Point mutations in a minibinder against a YaaL family protein

The target is a YaaL family protein from Bittarella massiliensis, and the sequence shown may be a single domain of it.

Target sequence: MEAIIKARASARDWLRRAKGEEQPSDLEQILGDIARTNDELAAAVNRFNFSCDDLLIDAAAFEMQALESRLAFLYRKAKEKGLHIGAQG

Starting binder, 92 residues: DKIERDGDVATVIIDVDGKTLTLIQDGDRITLTVIDHDPDKPETKTTTFLLDDNGNVPYKDARDKLRALGLSPAEQAAALRGFKQATRALAQ

Co-folded model of the target and the binder:
Amino acid sequence: MEAIIKARASARDWLRRAKGEEQPSDLEQILGDIARTNDELAAAVNRFNFSCDDLLIDAAAFEMQALESRLAFLYRKAKEKGLHIGAQG
Amino acid sequence: DKIERDGDVATVIIDVDGKTLTLIQDGDRITLTVIDHDPDKPETKTTTFLLDDNGNVPYKDARDKLRALGLSPAEQAAALRGFKQATRALAQ
Repeated sequence: MEAIIKARASARDWLRRAKGEEQPSDLEQILGDIARTNDELAAAVNRFNFSCDDLLIDAAAFEMQALESRLAFLYRKAKEKGLHIGAQG
Repeated sequence: DKIERDGDVATVIIDVDGKTLTLIQDGDRITLTVIDHDPDKPETKTTTFLLDDNGNVPYKDARDKLRALGLSPAEQAAALRGFKQATRALAQ
């Protein structure tokens, strides 16, 4: 099952990307970026909470804030894409 | 940064961007006082954070309260660093 799924996904994914067809919508891409950024944020929070080195703690504190700014941007873009699409109807 | 401990109370004082951040930890509570020394708009704000069972301020609560204080990214990083400094001072 794993080998069949992997082989099928790989071939079709390459064809779709090469043709530009079946690309996720802008909103779906933004939501994916939000999910990945939230994962990065959770990891940065964990490093902040459990690091014992002052420089690593300080670095993690700045990382958390940078990721929050990125999330704020992504949330605004998601709202604009969703509101734009919904408003046009 | 200035770190002081008196018994079971830790005080951390941080000067950043024309503000003084004073964190006082007593037990599972950290009180942050922000004094803005802007001569045109002097201001003092205070908020309190509760530590979880691991001695950490829950991230979302810290984020929301630090944003409500209007702190810049550098000032928020300084406050977050201060939480760790206070907790470590009490653990010694």

All structures and outcomes described here are computational predictions, assessed at the binding interface, and none is a measurement.

The first design makes the mutation P73R in the starting binder, which is the initial incumbent. Once it is made, the binder is predicted to grip the target about as tightly as before. Position 73, in the binder's second helix, forms a backbone hydrogen bond to target Q65. Arginine preserves that bond and adds one to target S69. The addition may be worth little because exposed polar groups are already well satisfied by water. P73 is retained.

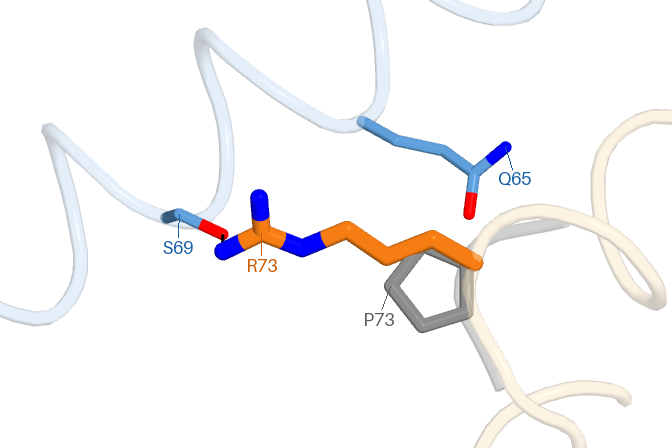
P73R beside target Q65 and S69, with the old side chain in gray, the new one in orange and target residues in blue. Throughout, dashed lines are the polar contacts of just the one model drawn; the text counts only contacts that most of the models share.

Relative to the incumbent, R88S makes the binder a poorer predicted partner for the target. R88, also in the second helix, forms a salt bridge with target D54 and a hydrogen bond to the backbone of target C52. The placement of the serine is uncertain, so no contacts can be assigned to it. A short, neutral side chain probably cannot replace the reach and charge of arginine, and the mutation is dropped.

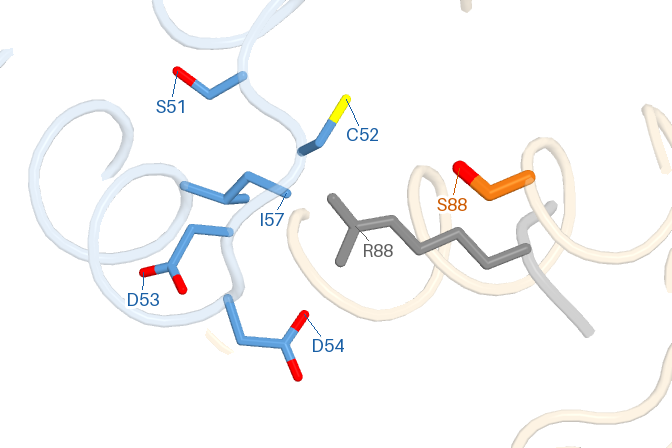
R88S with target S51, C52, D53, D54 and I57.

The A77V variant's predicted grip on the target is much tighter than before. In the middle of the second helix, A77 packs against target F62, whereas valine lies against both A61 and F62. Nearby, binder P73 exchanges its backbone hydrogen bond to target Q65 for side-chain packing, and binder Q76 gains a hydrogen bond to the same glutamine. The two extra methyl groups likely fill space over a nonpolar patch that alanine leaves partly uncovered. This design becomes the incumbent.

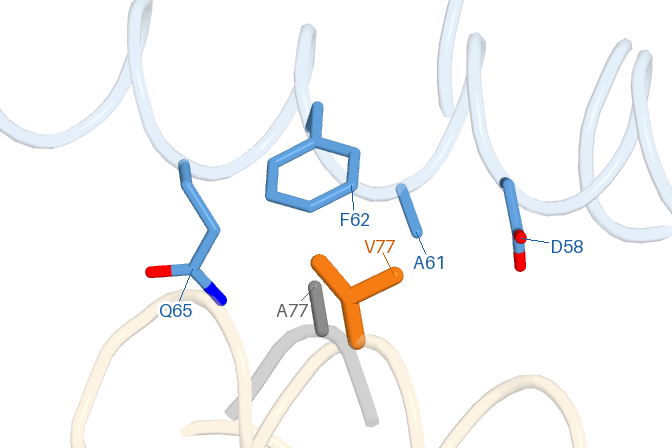
A77V with target D58, A61, F62 and Q65.

For Y59F, the model expects binding to fall sharply. Y59, in the binder's first helix, rests on target L41, V45, M64 and E68 and donates a hydrogen bond to E68. Phenylalanine keeps all of this packing but lacks the hydroxyl that makes the bond, and binder P73 also loses its packing on target Q65. Because the ring contacts survive, the result suggests that the hydroxyl's bond to the carboxylate is a major part of the tyrosine's contribution. The incumbent is unchanged.

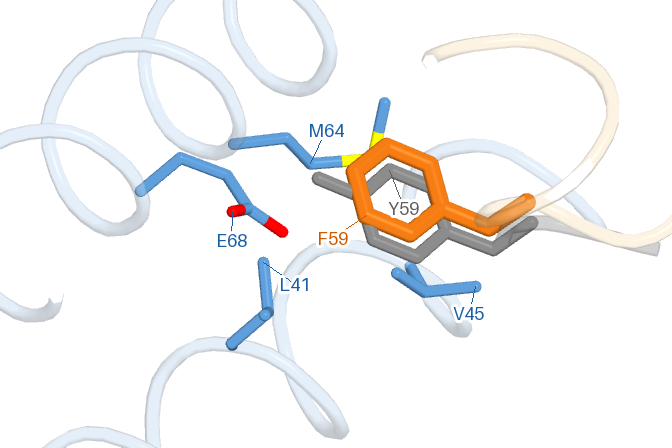
Y59F with target L41, V45, M64 and E68.

Swapping in Y59A is predicted to leave a far weaker binder. Alanine touches only target V45, giving up the packing on L41, M64 and E68 together with the hydrogen bond to E68. A methyl group presumably leaves most of this largely hydrophobic surface uncovered, and it offers nothing to the acidic side chain. Tyrosine stays.

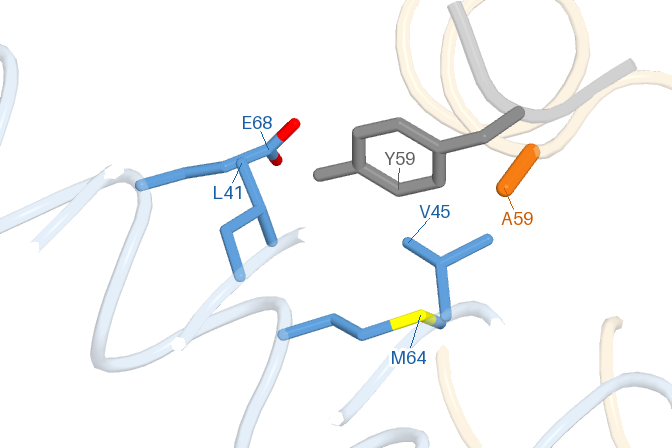
Y59A with target L41, V45, M64 and E68.

Y59M is classed by the prediction as strongly affinity-reducing. Methionine keeps the tyrosine's contacts with target V45 and M64 and reaches F48, but it loses L41 and all interaction with E68. Binder P73 reverts from packing on target Q65 to a backbone hydrogen bond. Flexible hydrophobic bulk appears to be no substitute for a ring that presents a hydroxyl to E68, and this mutation is also set aside.

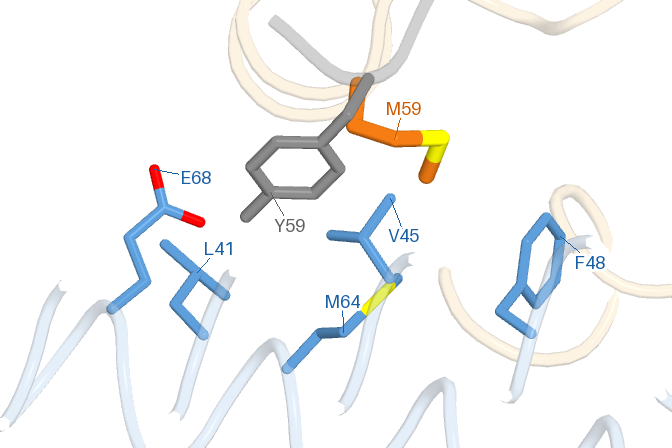
Y59M with target L41, V45, F48, M64 and E68.

Once K84P is made, the binder is expected to hold the target far more loosely than the incumbent does. K84, in the second helix, lays its aliphatic stem against target F48 and I57 and hydrogen-bonds to the backbone of target N49. With proline, the binder docks in a different pose, and position 84 only grazes target Q65. Proline has neither the lysine's length nor its amino group, and it tends to disrupt a helix. Either effect could account for the rearrangement. K84 is kept.

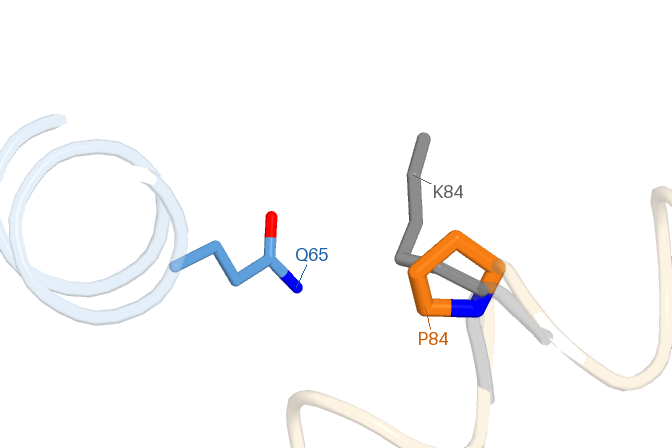
K84P with target Q65, the old binder being superimposed on the new pose.

Compared with the incumbent, V77F yields a poorer binder in the prediction. Valine packs on target A61 and F62, while phenylalanine keeps A61 but trades F62 for Q65. Binder P73 and Q76 lose their packing on Q65, and Q76 also loses its hydrogen bond to it. A new contact between binder N54 and target F50 does not make up the difference. Taken with the alanine result, this suggests a site of limited size, which valine fills and an aromatic ring overfills. V77 remains.

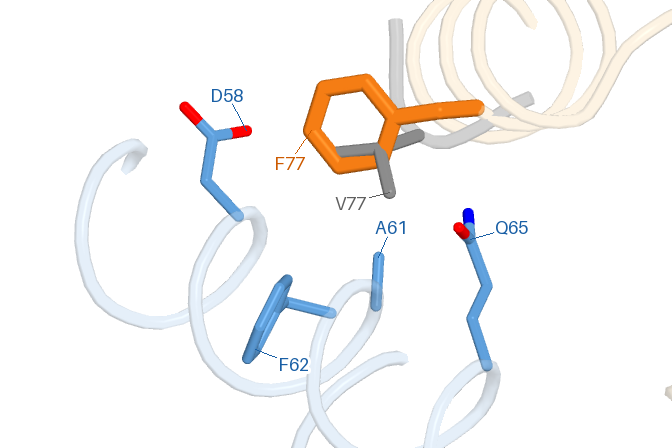
V77F with target D58, A61, F62 and Q65.

The R67H variant's modelled grip is essentially no tighter or looser than before. In the incumbent, R67 of the first helix forms a salt bridge with target E68, and histidine makes no persistent contact with the target. The bridge thus seems dispensable, perhaps because binder Y59 and R63 already engage the same glutamate. With no gain to carry forward, the incumbent keeps R67.

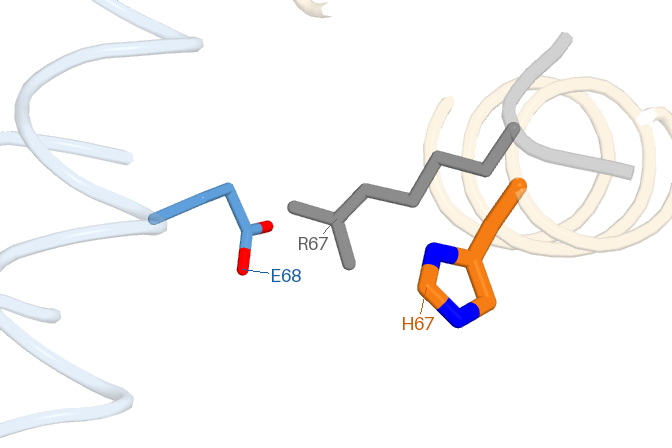
R67H with target E68.

For L80R, the model expects binding to rise. L80, in the second helix, packs against target F48 in the incumbent, and arginine maintains that contact while extending to target M64. Although arginine is charged, its long aliphatic stem and flat guanidinium group can both lie against aromatic and sulfur-containing side chains. No new salt bridge or hydrogen bond appears, so the gain probably comes from wider packing. The design becomes the incumbent, carrying A77V and L80R.

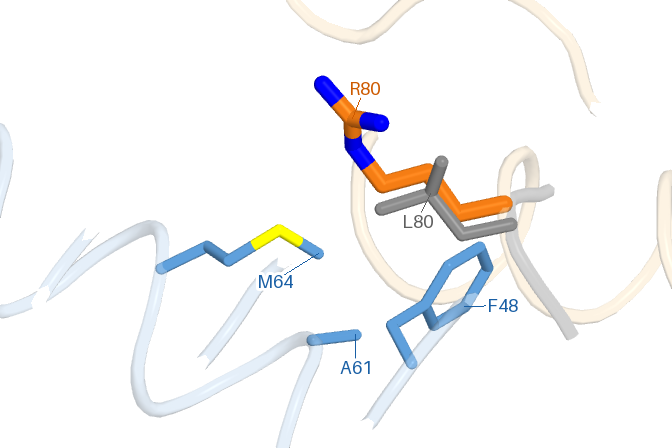
L80R with target F48, A61 and M64.

Introducing K60F is predicted to leave an about equally good binder. K60, in the first helix, only brushes G89 at the target's C-terminus, and phenylalanine finds no stable contact. Binder R63 stops packing on target E68, with little apparent cost. Position 60 seems to lie at the margin of the interface, where a hydrophobic ring has nothing to bury itself against. The mutation is not adopted.

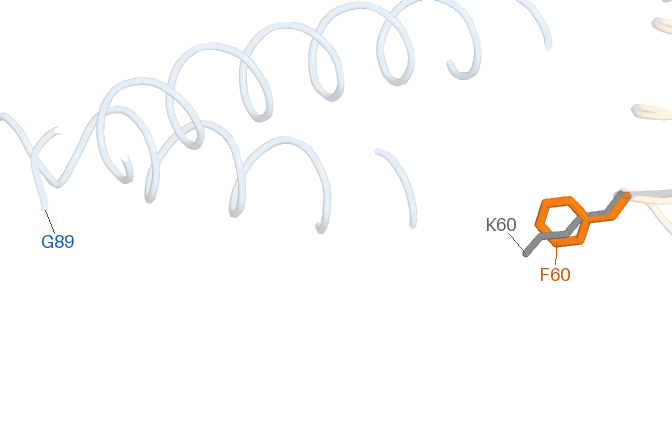
K60F with target G89.

The computed assessment of N56R is that it enhances affinity. Position 56 lies in a binder loop just before the first helix, and both asparagine and arginine pack against target N49. The differences appear elsewhere: binder R81 gains packing on target D58, and binder K84 gains a hydrogen bond to the backbone of target S51. Arginine may help by slightly changing how the second helix seats, although its own contacts do not explain the gain. N56R joins A77V and L80R in the new incumbent.

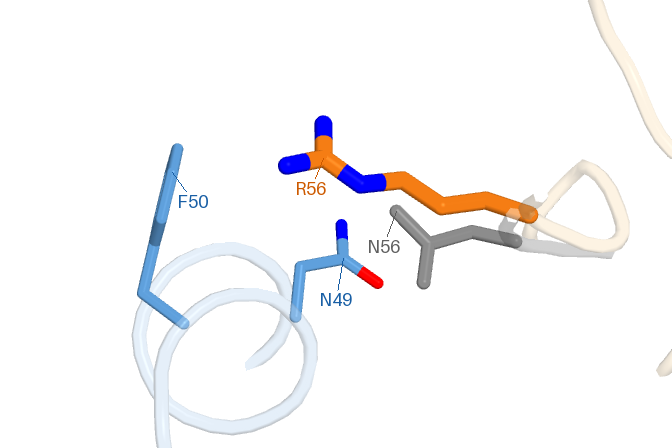
N56R with target N49 and F50.

With R81W in place, the binder is predicted to grip the target much more loosely than the incumbent does. R81, in the second helix, packs on target D58 and forms a salt bridge with it. Tryptophan makes only glancing contact with target D54, I57 and D58. This part of the target is acidic, and a bulky neutral ring likely forfeits the charge pairing without finding compensating packing. R81 is retained.

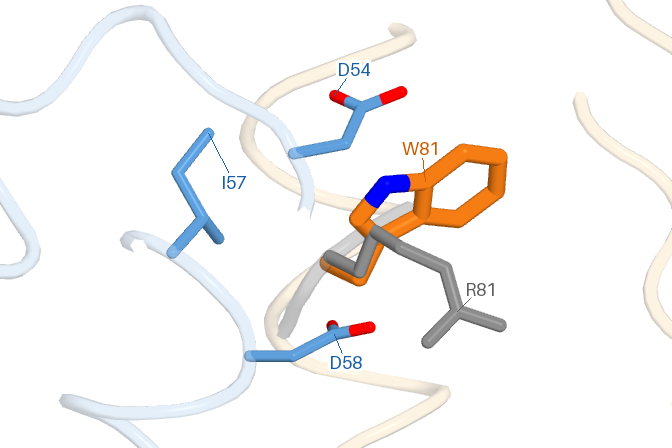
R81W with target D54, I57 and D58.

Relative to the incumbent, R56V lowers the binder's predicted affinity. Valine still packs against target N49, but binder R81 loses its packing on target D58 and binder K84 loses its hydrogen bond to the S51 backbone. These are the same contacts that arrive with N56R. Since asparagine, arginine and valine all touch N49, the comparison supports an indirect benefit from arginine, though the mechanism remains unclear. R56 stays.

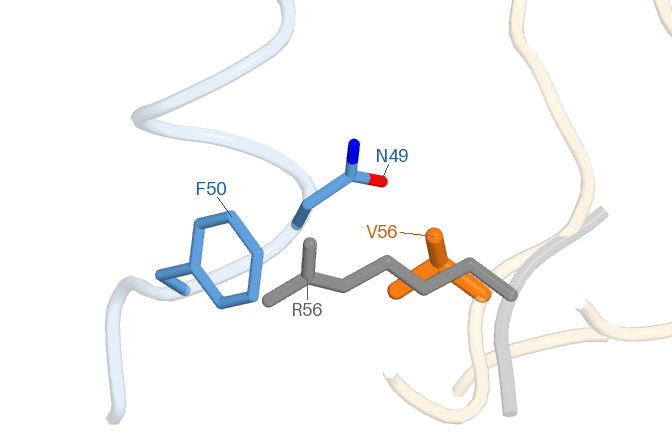
R56V with target N49 and F50.

The Y59W variant's computed grip on the target is far looser than before. In this incumbent, Y59 packs on target L41, V45 and M64 and hydrogen-bonds to E68. The tryptophan design adopts a different pose, with the indole against target F48 and I57 and none of the tyrosine's contacts preserved. The larger ring may not fit the original site. Like phenylalanine, alanine and methionine, it fails to make the bond to E68, and it is not carried forward.

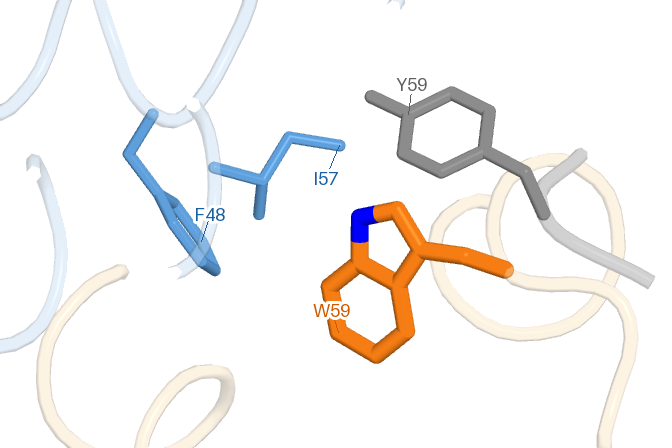
Y59W with target F48 and I57, the old binder being superimposed on the new pose.

For K84R, the model expects binding to fall. K84 now hydrogen-bonds to the backbone of target F48, N49 and S51 and packs on F48 and I57, and arginine reproduces all of these interactions. Elsewhere, binder R56 gains a hydrogen bond to the target N49 backbone, V77 gains packing on target Q65 and R88 on target I57, while binder R63 loses its packing on target E68. The contacts do not account for the decline. The compact amino group of lysine may simply suit this cluster of backbone carbonyls better than a broad guanidinium. The incumbent stands.

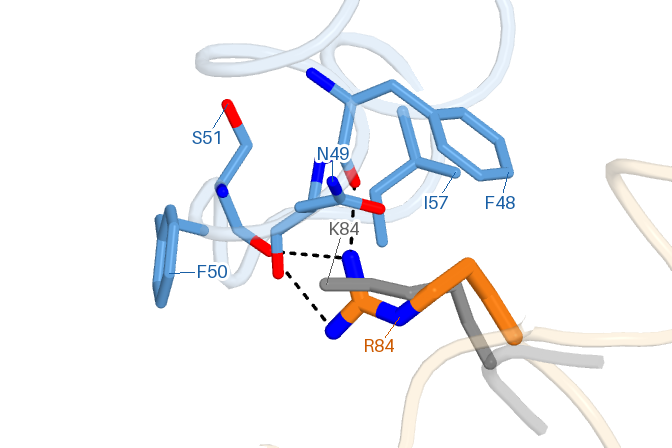
K84R with target F48, N49, F50, S51 and I57.

The best design overall carries N56R, A77V and L80R. It is predicted to bind far better than the starting binder, and its interface is modelled with confidence.

Final binder sequence: DKIERDGDVATVIIDVDGKTLTLIQDGDRITLTVIDHDPDKPETKTTTFLLDDNGRVPYKDARDKLRALGLSPAEQVAARRGFKQATRALAQ

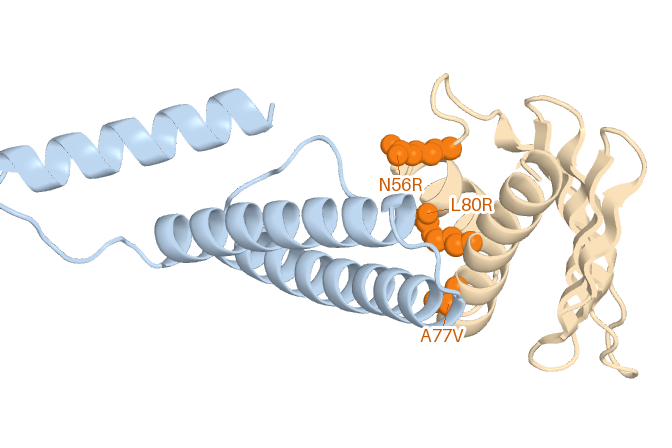
The final complex, with the target in pale blue, the binder in pale orange and the side chains that differ from the start as orange spheres.

The predictions favor a binder that covers the target's hydrophobic helical surface with closely fitted side chains and anchors itself to the surrounding polar groups. Binder position 59 calls for tyrosine, whose ring covers target L41, V45 and M64 while its hydroxyl bonds to E68. Position 77 does best with a small branched side chain, valine, against target A61 and F62, and position 80 with an arginine long enough to span target F48 and M64. Lysine is preferred at 84, where it packs on target F48 and I57 and bonds to the backbone from F48 to S51. Arginines at 81 and 88 pair with target D58 and D54, and arginine at 56, beside target N49, appears to help indirectly.

The same predictions argue against replacing binder Y59, even with another aromatic residue, and against large rings at 77 or 81, proline or arginine at 84, valine at 56 and a short neutral side chain at 88. The substitutions tested at binder positions 60, 67 and 73 leave predicted binding about level, so a contact gained or lost at these positions appears to matter much less than fit and chemistry at the anchoring ones.